# Tuning a nanobody against a DUF3862 protein, side chain by side chain

The surface this nanobody covers is mostly a run of beta strands. Serines, threonines and asparagines offer hydrogen bonds there, while tyrosines and aliphatic side chains offer places to pack. It belongs to a DUF3862 domain-containing protein from Eubacteriaceae, and the sequence used may be just one domain.

Target: MTKAQYDKITNGMTYDQVKQIIGSDGSKLSESTYKDAQGNTVNVQIFYWQGNGSSDSNANITFQGNTVASKSSYGLK

Starting nanobody (VHH): QVQLQESGGGLVQAGGSLRLSCAASGSISSFQLETWYRQAPGKQREWVATMDNDGIIFYASSVEGRFTLSRDNAKNTVYLQMNSLKPEDTAVYYCNLFRRRREYWGQGTQVTVSS

This is the structural model for those sequences.
């Protein structure tokens, strides 16, 4: 993943929209759930992509209810 | 290797407060994600809250407005402040830190909320 690709990712995007921007699948780091105030089960997934900088460069994207809720990165170019 | 130690759990009345601590043996400023999970007996582990490396925090909606995640980089400690506690918050709470595809877990701290 490049910094330009990372910057295009916004909250509310689906996983498939993110994959289309990046051009590859991420690696699933974790999957968990919680119960919302109405008792519905909400899925939370964190995916990881290798970055294009040093070997430590990366990004991760958190999906809540199948849409982007958060992103973070290190060392993207 | 990074070692994590949770503390601050205990028995508290409904409506009460507790602050959980997760002390790391190394610098926490280098971690990309800082997450709390909880697990009640016989249930699957439940996500509670996450802080990313920009300091953006998001919560499970069941705890939002009651729980606050924070950190103290000088003490290498992550905190979960739990207010307005309910019996349904009773669980073992685990802290999880993530860096470079590697997760670090604490051993857990018990929180029991009585009515």

All structures and binding changes here are computed from modelled interfaces, not measured. Residues are numbered sequentially along each chain, without an antibody numbering scheme.

At the start, the binder's framework holds one side of the site. Its Trp47 forms a backbone-to-backbone hydrogen bond with target Thr33 and rests against target Tyr34 and Val44. Among the binder's loops, Leu33 in CDR1 sits on target Ile46 and Asn60, CDR2 reaches target Ser70 and Ser73, and CDR3 meets target Leu29, Tyr48 and Asp56.

Each candidate carries one or two binder mutations and is compared with the working design, the best sequence so far.

## Tyr59Ile/Arg101Lys

The Tyr59Ile/Arg101Lys variant is predicted to be a weaker binder than the starting design. Tyr59 in CDR2 only grazes target Gln64, while Arg101 in CDR3 lies against target Tyr48. The candidate has no reliable pose, so its contacts are unknown. Lysine keeps the charge but lacks the flat guanidinium group that suits an aromatic neighbor. That may matter, though either mutation could be responsible.

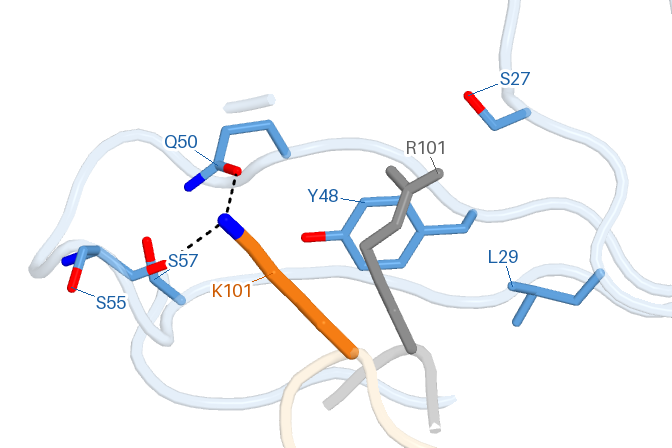
Arg101Lys near target Ser27, Leu29 and Tyr48, with the old side chain in gray, the new one in orange and target residues in blue. Here and below, any dashes link polar atoms that lie close in one sampled model; a bond that most other predictions lack is treated as absent in the text.

## Phe31Asn

Predicted binding after Phe31Asn is worse than that of the working design. Phe31 in CDR1 has no consistent contact with the target, and with the small, polar asparagine in its place the complex cannot be modelled with confidence. The contacts offer no explanation, and the starting sequence stays.

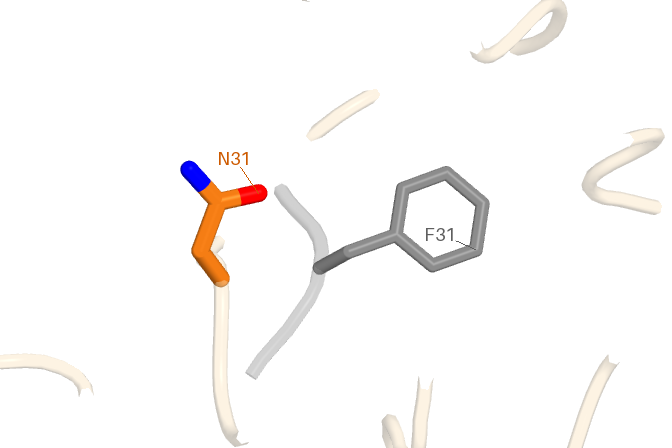
Phe31Asn, with no target residue close enough to draw.

## Arg100Gly

Relative to the working design, Arg100Gly makes the modelled interaction stronger. Arg100 in CDR3 packs against target Asp56 and forms a salt bridge with it. Glycine gives that up and merely brushes target Leu29, Tyr48, Asn58 and Asn60, while binder Arg101 gains a hydrogen bond to target Ser27.

An exposed salt bridge can be worth little, since water solvates both charges well. Removing the long side chain may let the loop settle more comfortably. This becomes the working design.

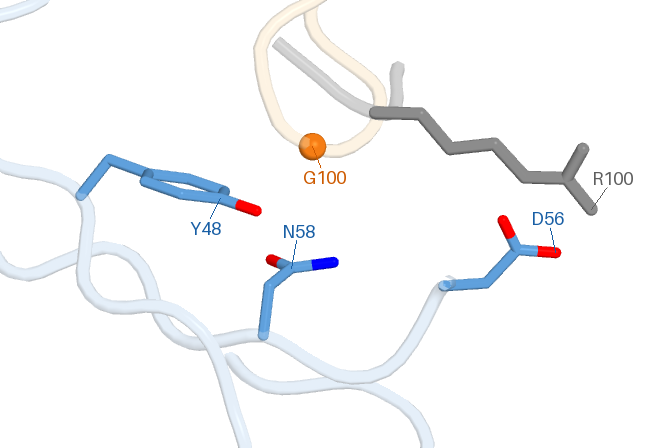
Arg100Gly beside target Tyr48, Asp56 and Asn58.

## Phe31Asn on the Gly100 background

Here Phe31Asn looks like a possible no-op for predicted affinity. Where phenylalanine had no lasting partner, Asn31 hydrogen-bonds to target Asn58 and to Ser72, including its backbone, and nestles against those residues and Ser73. Binder Asp52 also comes to rest on target Ser72.

However, binder Gln32 loses its own hydrogen bond to target Asn58, so the gains may be offset. The mutation is not kept.

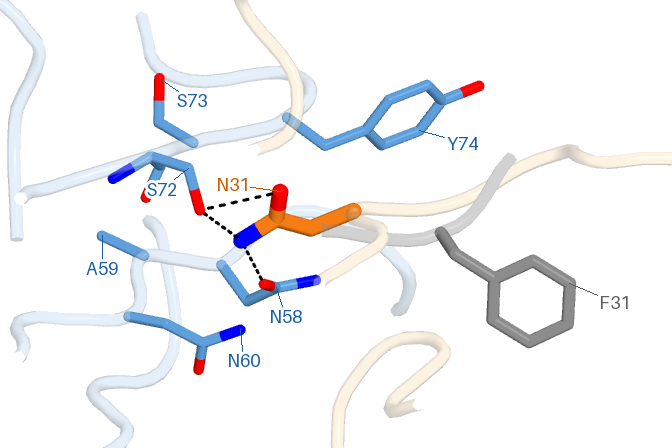
Phe31Asn near target Asn58, Ser72 and Ser73, with the old binder laid onto the new pose.

## Leu33Tyr/Arg99Asp

With Leu33Tyr/Arg99Asp, the predicted grip on the target loosens sharply. Leu33 had been seated on target Ile46 and Asn60, whereas Arg99 in CDR3 had no regular partner. No trustworthy pose emerges for the pair. A bulky tyrosine could crowd the leucine's site, and reversing a charge could disturb CDR3, but these effects cannot be separated.

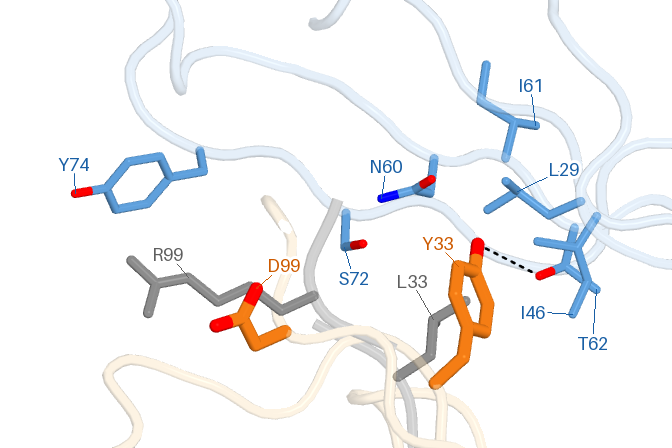
Leu33Tyr/Arg99Asp, with target residues including Leu29, Ile46 and Asn60.

## Leu33Phe

The Leu33Phe variant is expected to bind more weakly than the working design. The ring keeps leucine's contacts with target Ile46 and Asn60 and extends to Lys71 and Ser72. Binder Gln32 and the Gly100 backbone gain hydrogen bonds to target Asn60, and Gln32 also meets target Ser72.

These added contacts do not explain the loss. Perhaps a branched leucine fits the spot with less strain than a rigid ring. Leu33 stays.

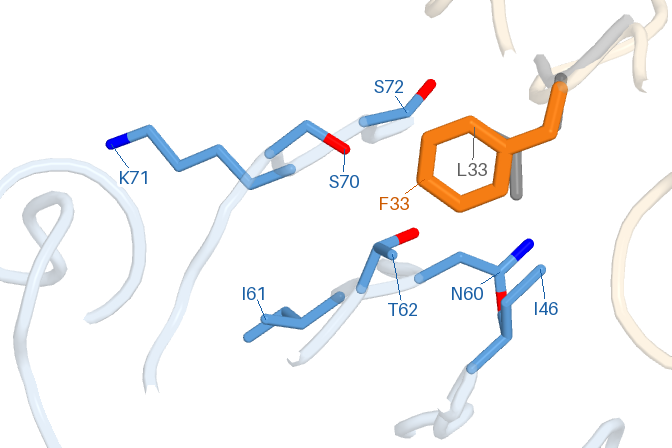
Leu33Phe among target Ile46, Asn60, Lys71 and Ser72.

## Ser30Gly/Phe98Leu

Computed binding after Ser30Gly/Phe98Leu is better than that of the working design. Binder position 30, in CDR1, makes no sustained contact as either residue. In CDR3, Phe98 lay against target Leu29, Ser30 and Ile46, while Leu98 only skims Leu29, Ile46 and Asn60. Binder Arg101 loses its hydrogen bond to target Ser27.

The gain is not evident from the contacts. Leucine may sit more easily beside the target's aliphatic residues, or glycine may relax CDR1. Both mutations are carried forward, with neither singled out.

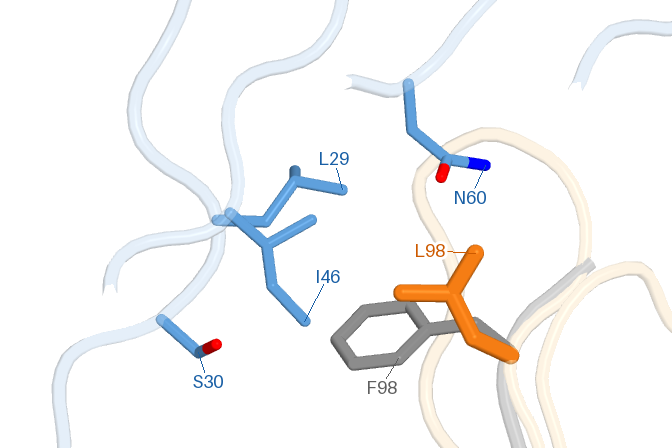
Phe98Leu beside target Leu29, Ser30, Ile46 and Asn60.

## Phe58Leu

Compared with the working design, Phe58Leu strengthens the predicted interaction. This CDR2 side chain shifts from leaning on target Ser70 to leaning on target Ala69. The alanine's methyl group is a natural partner for leucine, and a patch of such short side chains may accommodate it better than a broad ring. Leu58 joins the working design.

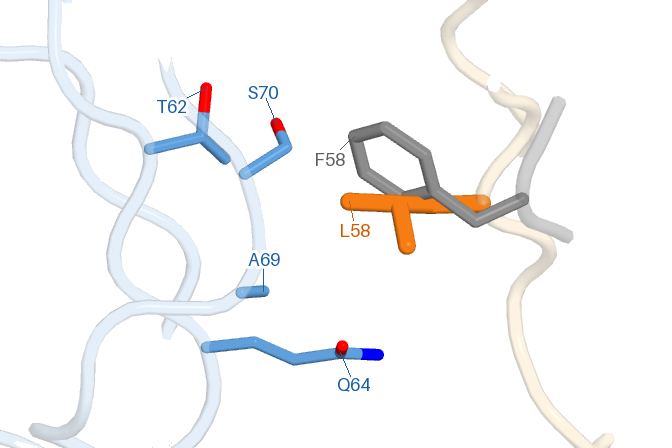
Phe58Leu facing target Thr62, Gln64, Ala69 and Ser70.

## Glu103Ile

For Glu103Ile, the prediction suggests little or no change in affinity. Glu103 in CDR3 makes glancing contact with target Leu29 and Ser30. Isoleucine packs against Leu29, and framework Tyr37 gains a hydrogen bond to target Ser30. The hydrophobic pairing is reasonable chemistry but may be too peripheral to count, and Glu103 remains.

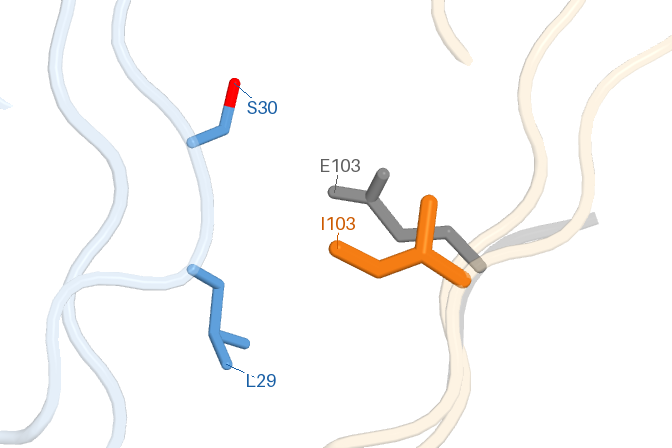
Glu103Ile next to target Leu29 and Ser30.

## Asn53Ser/Arg101Phe

The modelled grip of the Asn53Ser/Arg101Phe variant loosens. In CDR2, Asn53 lightly touches target Ser72 and Ser73, and the shorter serine reaches only Ser72. Phe101 lies against target Tyr48 just as arginine did.

So little changes that the contacts leave the cause open. Losing a cation beside the tyrosine ring is one possibility, but the serine could also contribute. Neither is kept.

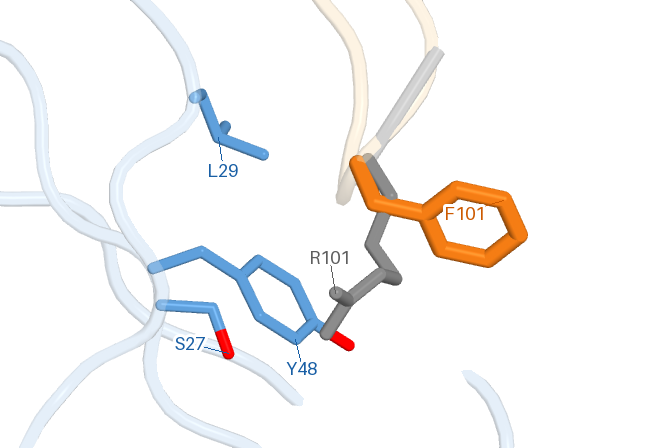
Arg101Phe near target Ser27, Leu29 and Tyr48.

## Phe31Asn on the Gly30, Leu58, Leu98 and Gly100 background

This Phe31Asn variant is predicted to be a stronger binder than the working design. An unengaged phenylalanine again gives way to an amide that hydrogen-bonds to target Asn58 and Ser72, including the Ser72 backbone, and tucks against Ser72 and Ser73. As before, binder Gln32 loses its bond to target Asn58 and binder Asp52 settles on target Ser72.

This time, binder Tyr37 also gains a hydrogen bond to target Ser30, and binder Leu58 picks up target Thr62. The intervening mutations may allow the amide and the rest of the interface to fit at once. The same substitution has now been unfavorable, neutral and favorable in different backgrounds, so an earlier verdict need not hold. Asn31 is carried forward.

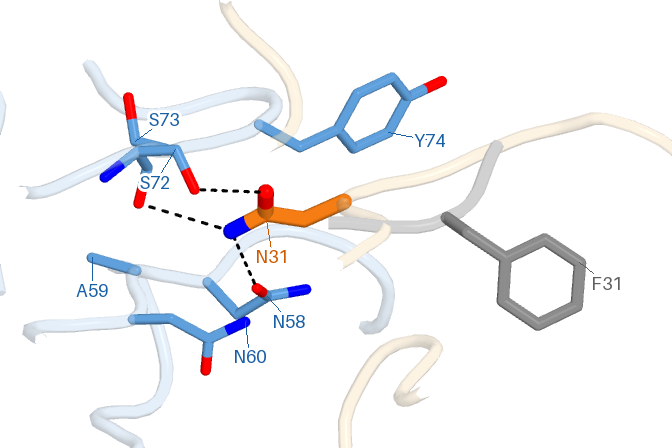
Phe31Asn beside target Asn58, Ser72 and Ser73, with the old binder superposed on the new pose.

## Asp52Glu/Leu98Tyr

Predicted binding after Asp52Glu/Leu98Tyr is far worse than that of the working design. In CDR2, Asp52 simply rests on target Ser72, while the longer glutamate hydrogen-bonds to target Thr62, Ser70 and Ser72. Leu98, by now packed against target Leu29 and Ile46, becomes a tyrosine that keeps Leu29, loses Ile46, and both touches and hydrogen-bonds to target Ser30.

New hydrogen bonds need not repay the cost of stripping water from polar groups. That cost, or the lost Ile46 contact, could underlie the drop, and the pair is discarded.

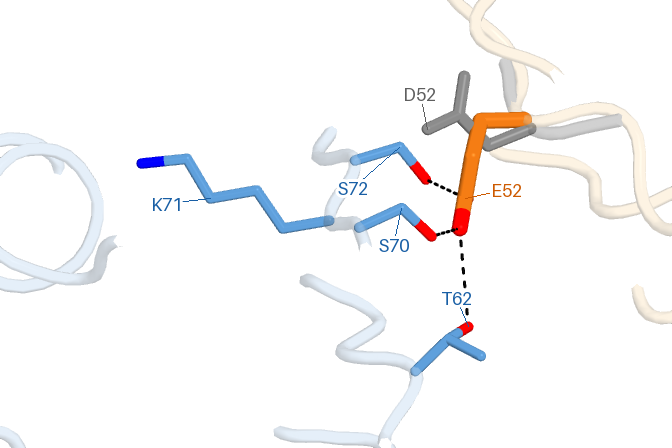
Asp52Glu reaching toward target Thr62, Ser70 and Ser72.

## Leu33Arg/Ile56Val

Relative to the working design, Leu33Arg/Ile56Val weakens the computed interaction. Arg33 retains contact with target Ile46 but not Asn60. In CDR2, position 56 only grazes target Ser70 as either isoleucine or valine. A charge beside a hydrophobic residue is a plausible culprit, in line with the other replacements of Leu33, although this pair does not isolate it.

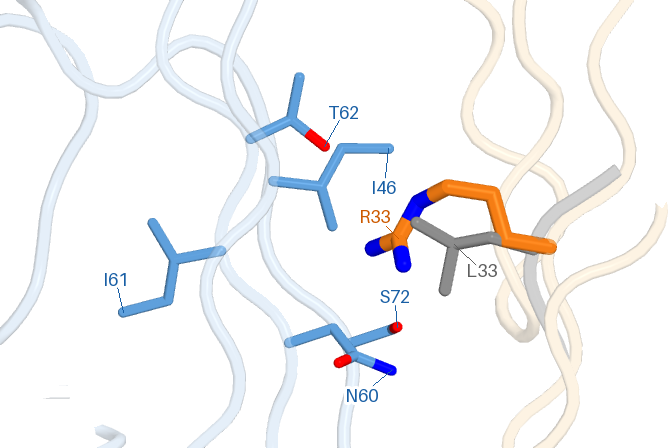
Leu33Arg near target Ile46, Asn60 and Thr62.

## Tyr59Trp

Tyr59Trp appears to leave predicted affinity about where it was. Tyrosine's faint contact with target Gln64 becomes a hydrogen bond from the binder's backbone. That bond does not use the larger ring, which may be why the extra bulk brings no clear benefit. Tyr59 stays.

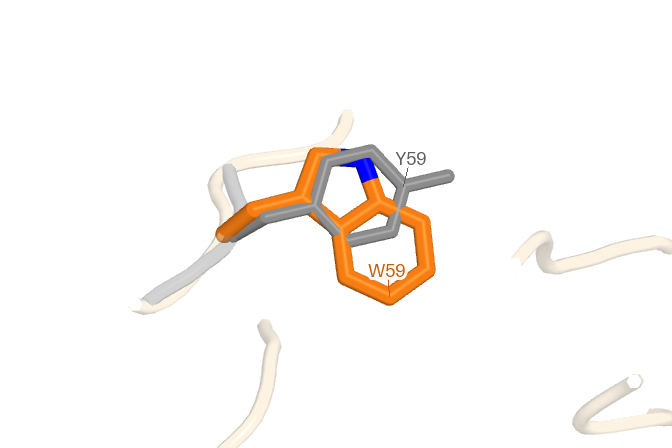
Tyr59Trp, with no target residue near enough to show.

## Asn31Phe/Arg101Ile

With Asn31Phe/Arg101Ile, the expected grip on the target slackens. Restoring Phe31 removes that position's hydrogen bonds to target Asn58 and Ser72, though binder Gln32 regains its bond to Asn58. Ile101 keeps arginine's contact with target Tyr48 and adds Leu29. Elsewhere, binder Tyr37, Asp52 and Leu98 let go of target Ser30, Ser72 and Ile46, respectively.

Reversing the favorable Asn31 mutation could account for the loss, leaving the effect of Ile101 uncertain. The working design is unchanged.

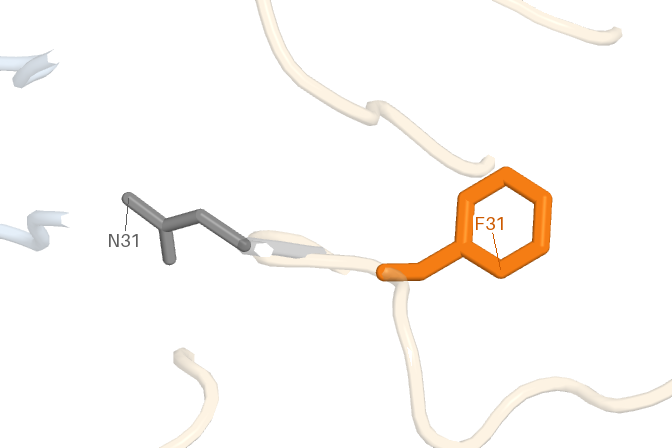
Asn31Phe with the old binder laid onto the new pose and no target residue close enough to draw.

## Gly100Tyr

The Gly100Tyr variant is modelled as a weaker binder than the working design. Like glycine, tyrosine only brushes target Leu29, Tyr48 and Asn58, and it swaps a light contact with Asn60 for one with Asp56. The ring finds no firm seat. Since glycine also outperformed arginine, this position seems to benefit from small size or backbone freedom, and Gly100 remains.

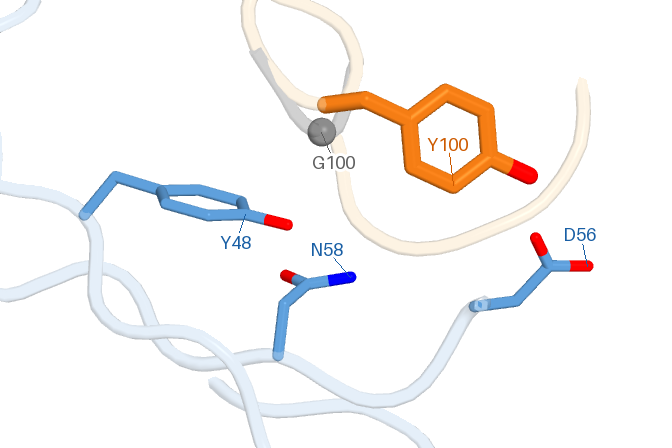
Gly100Tyr beside target Tyr48, Asp56 and Asn58.

## Asn31Pro

Computed binding after Asn31Pro is worse than that of the working design. Asparagine's contacts with target Asn58, Ser72 and Ser73 vanish, and proline establishes no stable replacement. It has no side-chain amide to make those hydrogen bonds, and its ring may also constrain CDR1. Asn31 is retained.

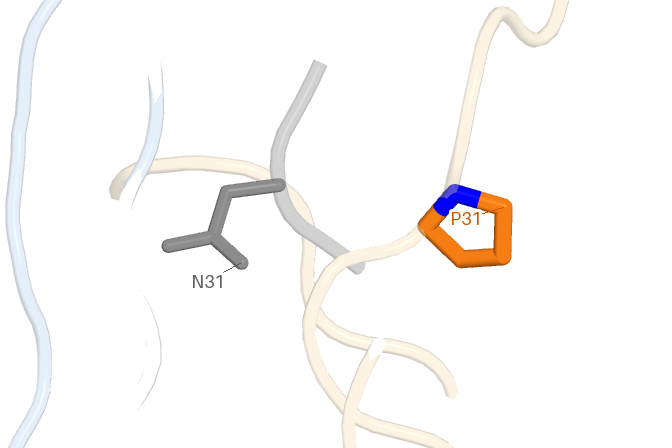
Asn31Pro with the old binder superposed on the new pose and no target residue within drawing range.

## The resulting design

The best design overall carries Ser30Gly/Phe31Asn/Phe58Leu/Phe98Leu/Arg100Gly. It is predicted to bind far better than the starting nanobody, and its interface is modelled with confidence.

Final sequence: QVQLQESGGGLVQAGGSLRLSCAASGSISGNQLETWYRQAPGKQREWVATMDNDGIILYASSVEGRFTLSRDNAKNTVYLQMNSLKPEDTAVYYCNLLRGRREYWGQGTQVTVSS

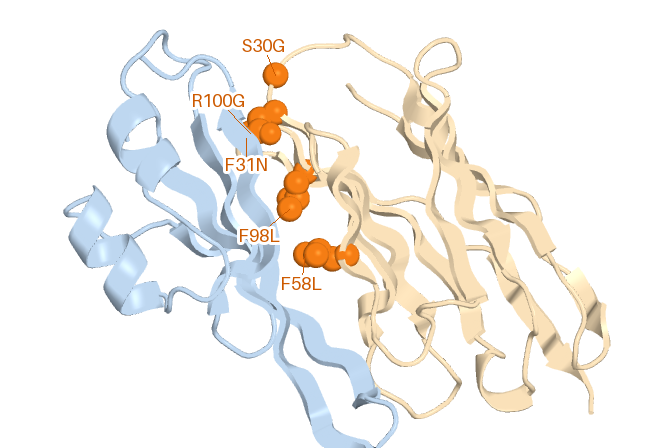
The whole final complex, with the target in pale blue, the binder in pale orange and side chains that differ from the start as orange spheres.

## What this target wants from a binder

The predictions favor modest aliphatic side chains against these strands: binder Leu33 on target Ile46 and Asn60, Leu58 on target Thr62, Ala69 and Ser70, and Leu98 on target Leu29 and Ile46. Leu98 arrived together with Gly30, so its own contribution is less certain. At binder position 31, they favor an asparagine that hydrogen-bonds to target Asn58 and Ser72, but only once the other mutations are in place. At position 100, they favor glycine over arginine or tyrosine.

The framework also carries the modelled interface, although no candidate tests it. Binder Trp47 pairs with the backbone of target Thr33 and joins Glu46 and Ala60 around target Tyr34, while binder Tyr37 meets target Ser30 and Ser32. Binder Arg101 on target Tyr48 and Asp52 on target Ser72 look worth keeping, though their replacements were only tried in pairs.

The predictions discourage aromatic rings at binder positions 33, 58 and 100, and proline at 31. More tentatively, they argue against a charge at 33 or a ring at 98. Extra bulk at 59 and extra hydrophobicity at 103 bring no clear gain. On this surface, the modelled preference is for side chains that fit compactly, even when a larger one would add contacts.